The target is a DUF2187 domain-containing protein: MLYKIGDVVKGKKFGPMDHDFSGEVEKVYENSIMIAIQDYDPSDQSGVNELNGRAIIRKDEAKMLKAVPRTAEDKEAEVEAEKEEAEKEAKKTTGKKATRARRSSKVRIEKPADKN

The starting binder is a nanobody (VHH), numbered sequentially along its chain: QVQLVESGGGLVQAGGSLRLSCAASRRSSSIWVMAWFRQAPGKEREFVAKIGIYLGSTTYGDSVKGRFTISRDNAEYLVYLQMDSLKPEDTAVYYCAASSQGTVGNDPDDFDYWGQGTQVTVSS

Here is the predicted structure of the unmutated complex.
């Protein structure tokens, strides 16, 4: 799924967060997105402070709540990305002797300066 | 700038029902929570209900729990307050409010935008 800056997404609970949370996408990476945490259970306040108000979430573990408008170019890119993903899944299916290594389902913390 | 417009107020007999609506007419800021407050003459503004715009979580004031229902339209920025089993004590000006933060308390100071209010009068 293609995400854009400004999309509103839901993230699943992880480590410092005992509940699901949601926020606005601030940055899009290849396999993840960074969101500004806007809505969270009040009991998770210390977790939000530990994360400095930002979470990095894997795209395959995020849920779209509200999408910003897409242009025709955005829609074409989404179709092409979905086609590429289907081709990758077909290749994984045909090479099924080993279960693919499961990536962590938890949201990760990355400091912008350390990331780069 | 967000502008909030309430509608649906009026006069109703005790035991009756009313449905209030609130529409946000501008898109300059993200709205994460919409709420209803009310103020009777000579009293402080009282929290009635709030709803998270994206996740739909709801909170109610103790005096209205079980009688009032807050809901949202899937088209976002439109929120309703269904008021059932109305009592004379529910007579007040009802205000729509909104916050650009999703995690807020029930205090008027937690809300950034306010409507003009709509009068609800419940006669005995």
């Amino acid at each position: 799924m293609l995400y854009k800056i400004g999309d509103v997404v839901k993230g699943k609970k992880f480590g410092p967060m005992d509940h699901d949370f949601s926020g606005e996408v601030e940055k899009v990476y290849e396999n993840s997105i960074m969101i500004a945490i806007q809505d969270y259970d009040p009991s998770d306040q210390s977790g939000v402070n530990e994360l400095n108000g930002r979470a990095i979430i894997r795209k395959d573990e995020a849920k779209m709540l509200k999408a910003v408008p897409r242009t025709a170019e955005d829609k074409e890119a989404e179709v092409e990305a979905e086609k590429e993903e289907a081709e990758k899944e077909a290749k994984k299916t045909t090479g099924k002797k080993a279960t693919r290594a499961r990536r962590s389902s938890k949201v990760r913390i990355e400091k912008p300066a350390d990331k780069n | 700038q967000v502008q909030l417009v309430e509608s649906g107020g009026g006069l109703v007999q005790a035991g009756g029902s009313l449905r209030l609506s609130c529409a946000a007419s501008r898109r300059s800021s993200s709205i994460w929570v919409m709420a209803w407050f009310r103020q009777a003459p000579g009293k402080e503004r009282e929290f009635v209900a709030k709803i998270g715009i994206y996740l739909g979580s709801t909170t109610y004031g103790d005096s209205v729990k079980g009688r009032f229902t807050i809901s949202r339209d899937n088209a976002e920025y439109l929120v309703y307050l269904q008021m059932d089993s109305l009592k004379p004590e529910d007579t007040a000006v009802y205000y729509c409010a909104a916050s650009s933060q999703g995690t807020v308390g029930n205090d008027p100071d937690d809300f950034d935008y306010w409507g003009q209010g709509t009068q609800v009068t419940v006669s005995s």

The site spans target strands bearing Val8, Lys10, Phe21 to Glu24, Gln38, Asp39, Leu65 and Lys66, plus loop residues such as Asp20 and Tyr40. It mixes nonpolar patches with charged groups. All structures and binding effects here are a model's predictions, plausible but unmeasured.

## Mutant 1

The binder receives aspartate in place of Tyr54 (CDR2), aspartate in place of Ser100 and arginine in place of Gly102 (both CDR3). The starting design has no dependable pose, so their original contacts are unknown. The mutant is predicted to weaken binding. Its placement is also uncertain, leaving no structural explanation.

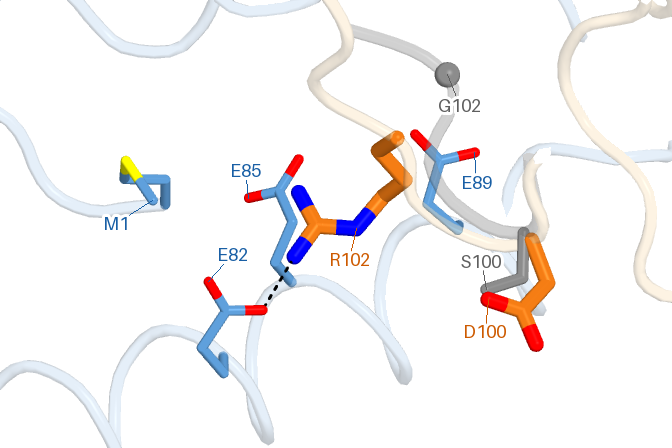
Asp100 and Arg102 with target Met1, Glu82, Glu85 and Glu89, the old binder overlaid on the new pose (old side chains gray, new orange, target blue). Throughout, dashed lines are the polar contacts of just the one model drawn; the text counts only contacts that most of the models share.

## Mutant 2

CDR1 takes arginine in place of Ser30, whose contacts are likewise unknown. The modelled interface improves, making this the running best. Arg30 forms a salt bridge with target Glu24, hydrogen-bonds to the Gly6 backbone and lies against Val8. Its long stem and charged tip probably anchor the binder by suiting both nonpolar and acidic neighbours.

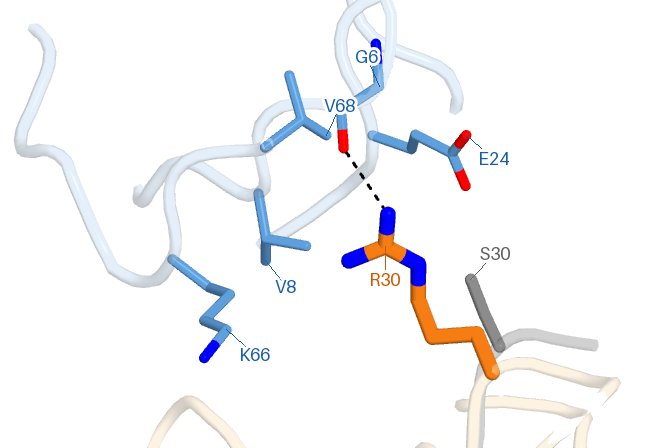
Arginine in place of Ser30, with target Gly6, Val8 and Glu24.

## Mutant 3

Serine goes in place of Gly52, methionine in place of Leu55 and arginine in place of Ser100. In CDR2, Gly52 grazes target Asp39 and Leu55 rests on Lys10, Phe21, Ser22 and Asp39; Ser100 has no stable partner.

These substitutions are predicted to strengthen binding greatly, and all carry forward. Ser52 hydrogen-bonds to Asp39, Met55 extends its packing to Asp20, and Arg100 brushes Gln38. A hydroxyl for the carboxylate and a longer, flexible side chain may both help, though this mutant cannot separate them.

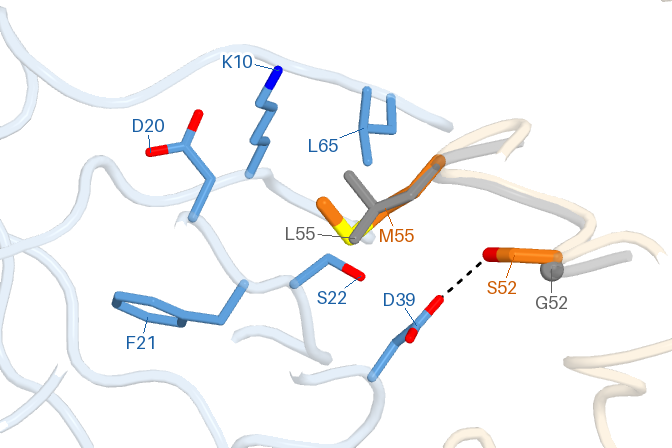
Ser52 and Met55 with target Lys10, Asp20, Phe21, Ser22 and Asp39.

## Mutant 4

This mutant has threonine in place of Ser57, arginine in place of Gln101 and valine in place of Thr103. Ser57 makes no lasting contact, and Gln101 skims target Gln38. Thr103 hydrogen-bonds to the Tyr40 backbone and packs against Tyr40 and Pro42.

The modelled interface improves, and this becomes the running best. Thr57 remains unengaged, Arg101 only skims Gln38, and Val103 keeps just the Tyr40 packing. The contacts do not explain the gain.

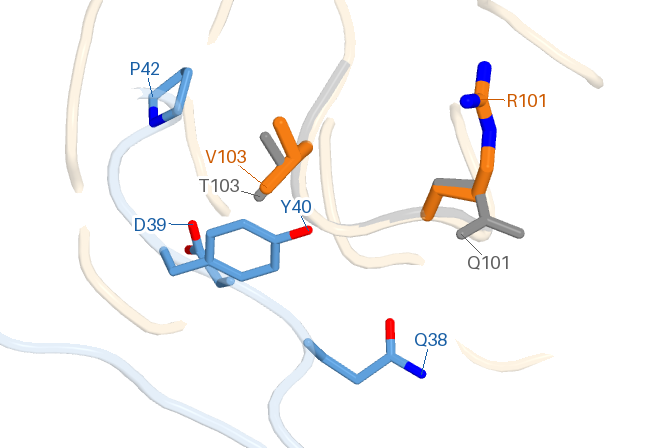
Arg101 and Val103 with target Gln38, Asp39, Tyr40 and Pro42.

## Mutant 5

The sole substitution is leucine in place of Tyr54, which sits against target Val8, Leu65 and Lys66. Binding is predicted to weaken sharply, and the running best stands. No reliable pose remains, suggesting that a smaller, branched side chain cannot cover this patch as the flat ring does.

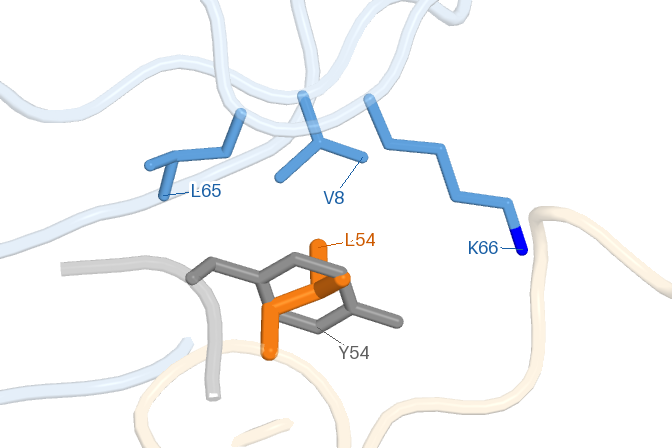
Leucine in place of Tyr54, with target Val8, Leu65 and Lys66.

## Mutant 6

The substitutions are serine in place of Arg30, leucine in place of Met55 and proline in place of Arg100. Arg30 engages target Gly6, Val8 and Glu24, Met55 covers Asp20 to Ser22 and Asp39, and Arg100 grazes Gln38.

The modelled interface deteriorates badly. Ser30 has no stable contact, Leu55 trades Asp20 and Phe21 for Lys10, and Pro100 still grazes Gln38. Losing the arginine anchor is probably part of the cost.

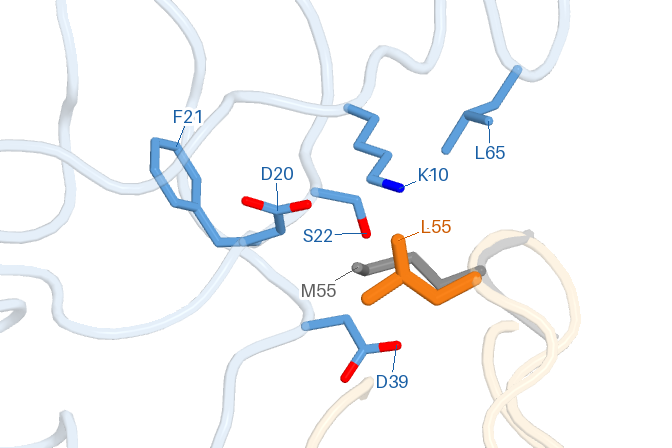
Leucine in place of Met55, with target Lys10, Asp20, Phe21 and Ser22.

## Mutant 7

Here glycine is in place of Ser52, lysine in place of Arg100 and leucine in place of Val103. The old residues respectively hydrogen-bond to target Asp39, brush Gln38 and pack on Tyr40.

The combination is predicted to weaken binding. Leu103 adds Pro42, the backbones of binder residues 102 and 103 hydrogen-bond to Gln38, and Lys100 stays peripheral. Gly52, however, loses the bond to Asp39, which may outweigh those additions.

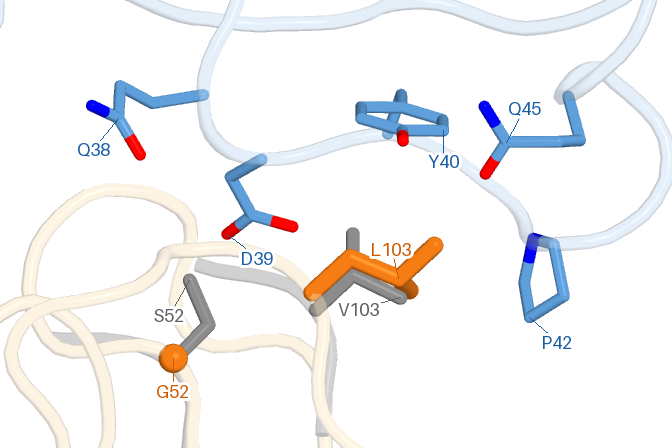
Gly52 and Leu103 with target Gln38, Asp39, Tyr40 and Pro42.

## Mutant 8

Asparagine goes in place of Arg30, valine in place of Ser52 and isoleucine in place of Val103, changing partners of target Glu24, Asp39 and Tyr40 respectively. A large deterioration of the modelled interface follows.

Asn30 hydrogen-bonds to Gly6 and Glu24 but lacks the salt bridge and Val8 contact. Val52 merely packs against Asp39, Met55 loses Asp20 and Asp39, and Ile103 retains Tyr40. New hydrogen bonds from binder Trp32 to Glu24 and Gly102 to Gln38 apparently cannot compensate for poorer pairing with the acids.

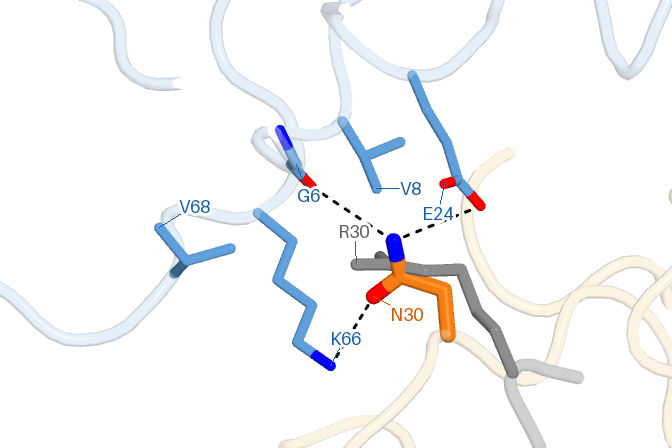
Asparagine in place of Arg30, with target Gly6, Val8 and Glu24.

## Mutant 9

The only change is leucine in place of Met55, which lies across target Asp20, Phe21, Ser22 and Asp39. This is predicted to weaken binding. Leu55 touches Lys10 instead of Asp20 and keeps the others. Methionine's unbranched chain probably follows this surface better, so it likely contributes to the gain in mutant 3.

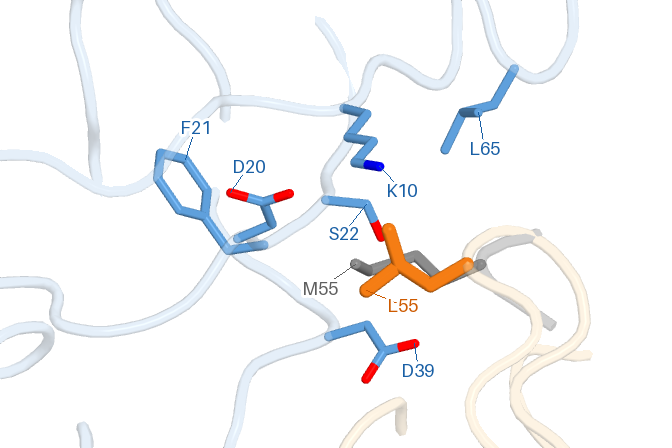
Leucine in place of Met55, with target Lys10, Asp20, Phe21 and Asp39.

## Mutant 10

The binder takes lysine in place of Arg30, leucine in place of Tyr54 and leucine in place of Val103. The originals meet target Glu24, Leu65 and Tyr40, respectively, among other contacts. The modelled interface deteriorates severely, with no trustworthy pose. Leu54 alone does as much, so lysine's suitability remains open.

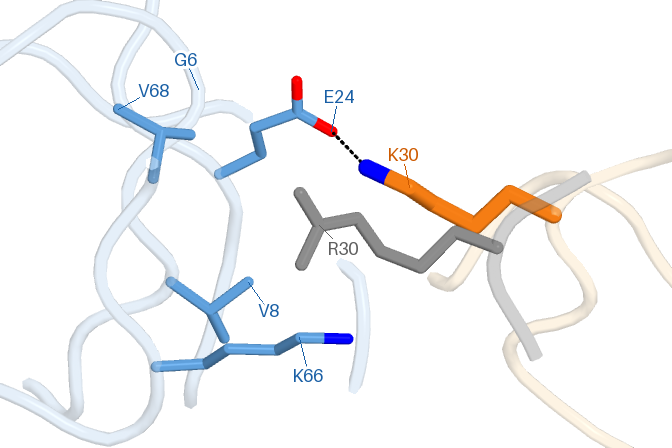
Lysine in place of Arg30, with target Gly6, Val8 and Glu24.

## Mutant 11

Phenylalanine in place of Arg30 accompanies threonine in place of Ser52 and glutamine in place of Tyr54. These positions face target Glu24, Asp39 and the Val8 patch. Predicted binding is much weaker, and the pose is uncertain. Threonine keeps a hydroxyl, so the missing charge at 30 and ring at 54 seem likelier causes.

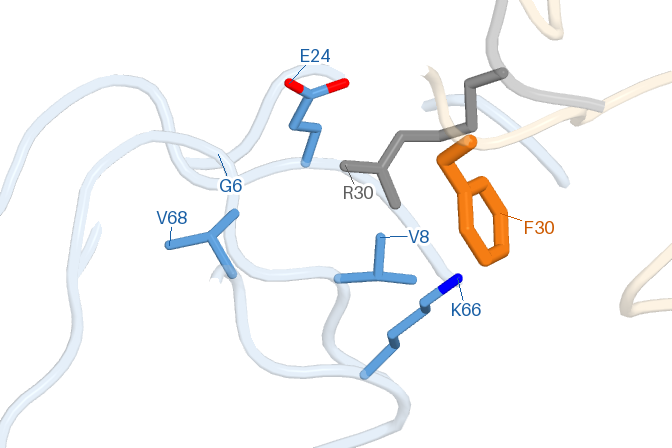
Phenylalanine in place of Arg30, with target Gly6, Val8 and Glu24.

## Mutant 12

CDR2 receives tyrosine in place of Ser52, valine in place of Tyr54 and phenylalanine in place of Met55. Together the originals span the target from Asp39 across Phe21 to Leu65. The modelled interface deteriorates greatly and loses its defined placement. Rings may crowd positions 52 and 55, while valine probably underfills 54.

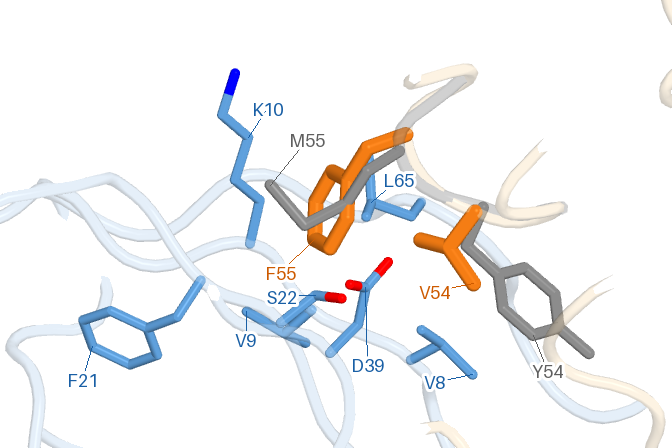
Val54 and Phe55, overlaid on the earlier pose, with target Val8, Phe21, Asp39 and Leu65.

## Mutant 13

This mutant carries phenylalanine in place of Trp32, leucine in place of Met55 and leucine in place of Arg101. Trp32, in CDR1, contacts target Val8, Gly23, Glu24, Gln38 and Asp39; Met55 covers the Phe21 stretch, and Arg101 skims Gln38.

The set is predicted to weaken binding markedly, leaving no credible pose. Leu55 alone preserves a pose, which implicates the other changes, perhaps chiefly the smaller ring at 32.

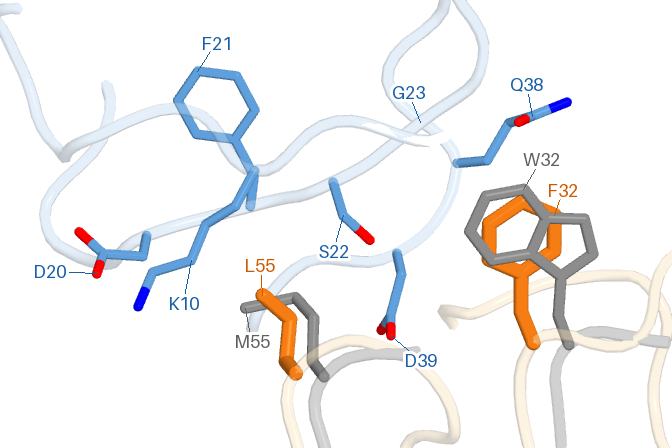
Phe32 and Leu55 with target Phe21, Gly23, Gln38 and Asp39.

## Mutant 14

Serine goes in place of Trp32, tyrosine in place of Ser52 and glutamine in place of Val103. The first two originals share target Asp39, and the third touches Tyr40. The modelled interface deteriorates steeply, and contacts cannot be assigned. Removing the broad indole may leave a central gap, though the other substitutions could contribute.

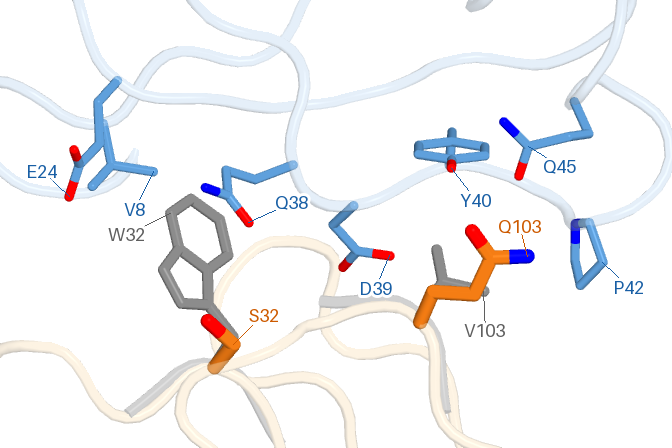
Ser32 and Gln103, overlaid on the earlier pose, with target Val8, Glu24, Gln38 and Tyr40.

## Mutant 15

Serine in place of Arg30 and leucine in place of Met55 join aspartate in place of Asn106. Arg30 pairs with target Glu24, Met55 reaches Asp20, and Asn106 in CDR3 has no regular partner.

Binding is predicted to weaken greatly. Ser30 and Asp106 make no lasting contacts, and Leu55 again swaps Asp20 for Lys10. The drop exceeds that from Leu55 alone, plausibly because the arginine anchor is gone.

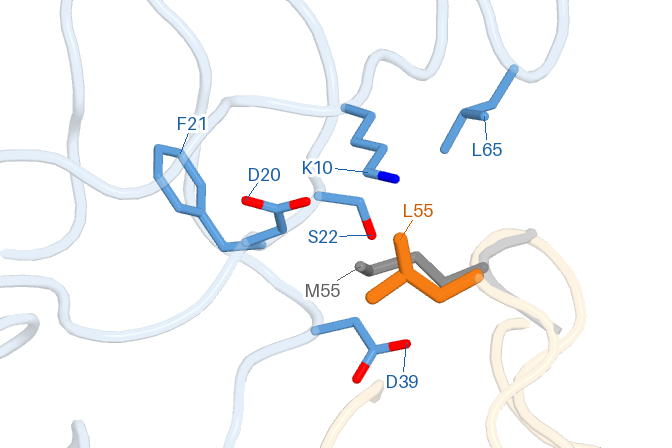
Leucine in place of Met55, with target Lys10, Asp20, Phe21 and Ser22.

## Mutant 16

The substitutions are isoleucine in place of Arg30, phenylalanine in place of Tyr54 and isoleucine in place of Gly102. Arg30 and Tyr54 share target Val8, while Gly102 lightly touches Gln38 and Asp39. The modelled interface deteriorates heavily, without a settled pose. Isoleucine cannot form the salt bridge and may crowd position 102, so the value of tyrosine's hydroxyl stays unresolved.

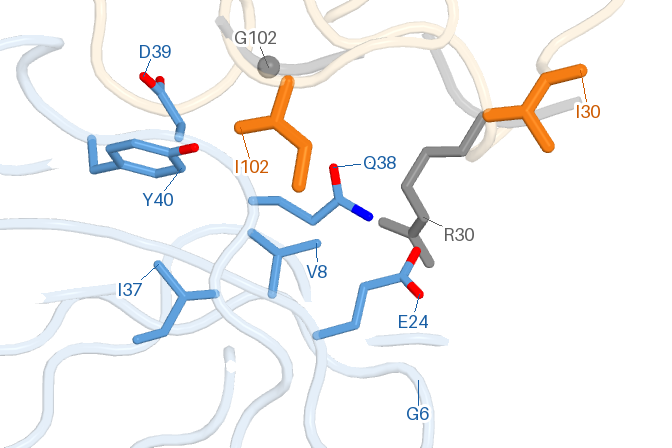
Ile30 and Ile102, overlaid on the earlier pose, with target Val8, Glu24, Gln38 and Asp39.

## Mutant 17

Aspartate goes in place of Tyr54, tyrosine in place of Arg101 and histidine in place of Gly102. Tyr54 covers the target's Leu65 patch, and the other two brush Gln38. Much weaker binding is predicted, with no dependable pose. A short acid on a largely nonpolar patch could suffice to explain this.

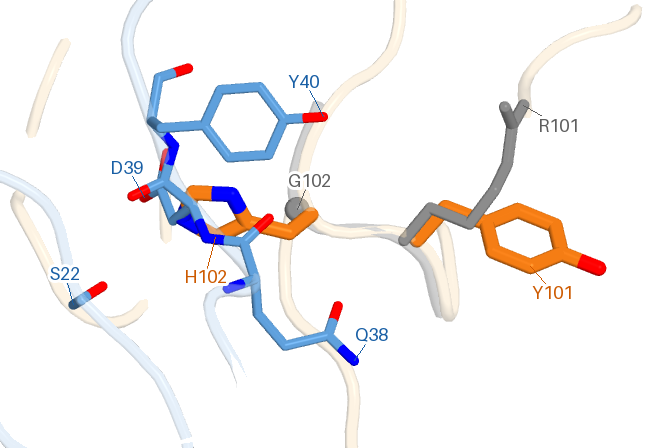
Tyr101 and His102, overlaid on the earlier pose, with target Gln38, Asp39 and Tyr40.

## Mutant 18

The binder has serine in place of Arg30, phenylalanine in place of Trp32 and serine in place of Arg100. Both CDR1 originals contact target Val8 and Glu24; Arg100 only grazes Gln38. The modelled interface deteriorates sharply. Other Ser30 mutants retain a pose and this one does not, again casting suspicion on Phe32 without isolating it.

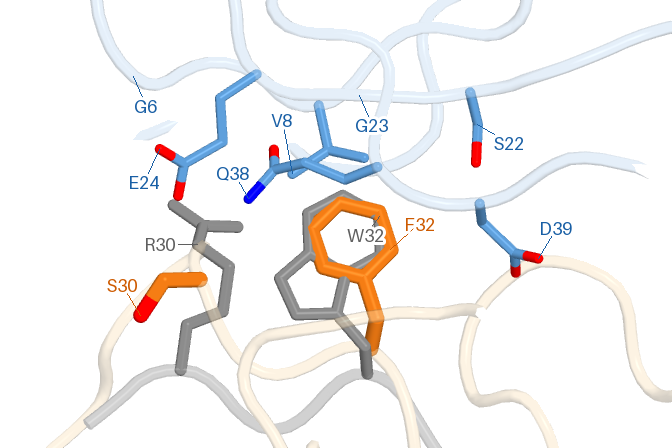
Ser30 and Phe32 with target Gly6, Val8, Glu24 and Asp39.

## Mutant 19

The single substitution is glutamate in place of Tyr54, the partner of target Val8, Leu65 and Lys66. It is predicted to weaken binding drastically, and the pose becomes unreliable. Although glutamate could in principle pair with Lys66, its failure alongside leucine's suggests that the patch needs tyrosine's broad ring.

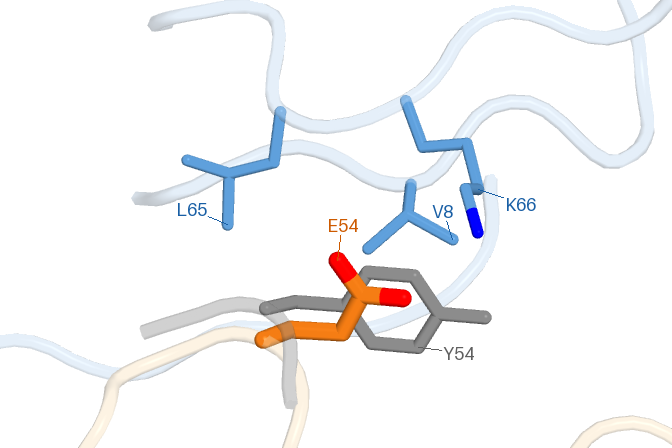
Glutamate in place of Tyr54, with target Val8, Leu65 and Lys66.

## The resulting design

Mutant 4 is the best overall, with a confidently modelled interface and far stronger predicted binding than the start: QVQLVESGGGLVQAGGSLRLSCAASRRSSRIWVMAWFRQAPGKEREFVAKISIYMGTTTYGDSVKGRFTISRDNAEYLVYLQMDSLKPEDTAVYYCAASRRGVVGNDPDDFDYWGQGTQVTVSS

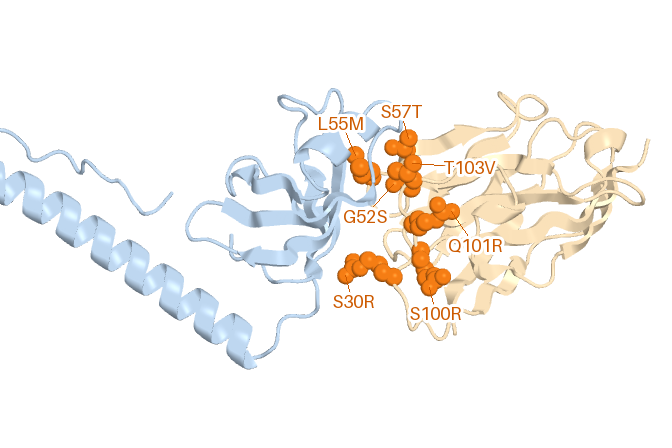
The final complex, target pale blue and binder pale orange, with side chains that differ from the start as orange spheres.

The predictions favor an interface carried mainly by CDR1 and CDR2. Single substitutions support a long, positive arginine at binder position 30 for target Glu24, Gly6 and Val8; an aromatic tyrosine at 54 over Val8, Leu65 and Lys66; and a flexible methionine at 55 along Asp20 to Ser22.

Combined substitutions suggest, less firmly, a broad tryptophan at 32 and a small hydrogen-bond donor, serine, at 52 for target Asp39. At the edges, binder Val103 rests on Tyr40 and framework Glu76 on Lys66.

The predictions argue against shrinking the rings at 32 and 54, putting an acid at 54, removing the charge at 30, or using leucine at 55. Extra peripheral hydrogen bonds do not appear to make up for losing these central contacts.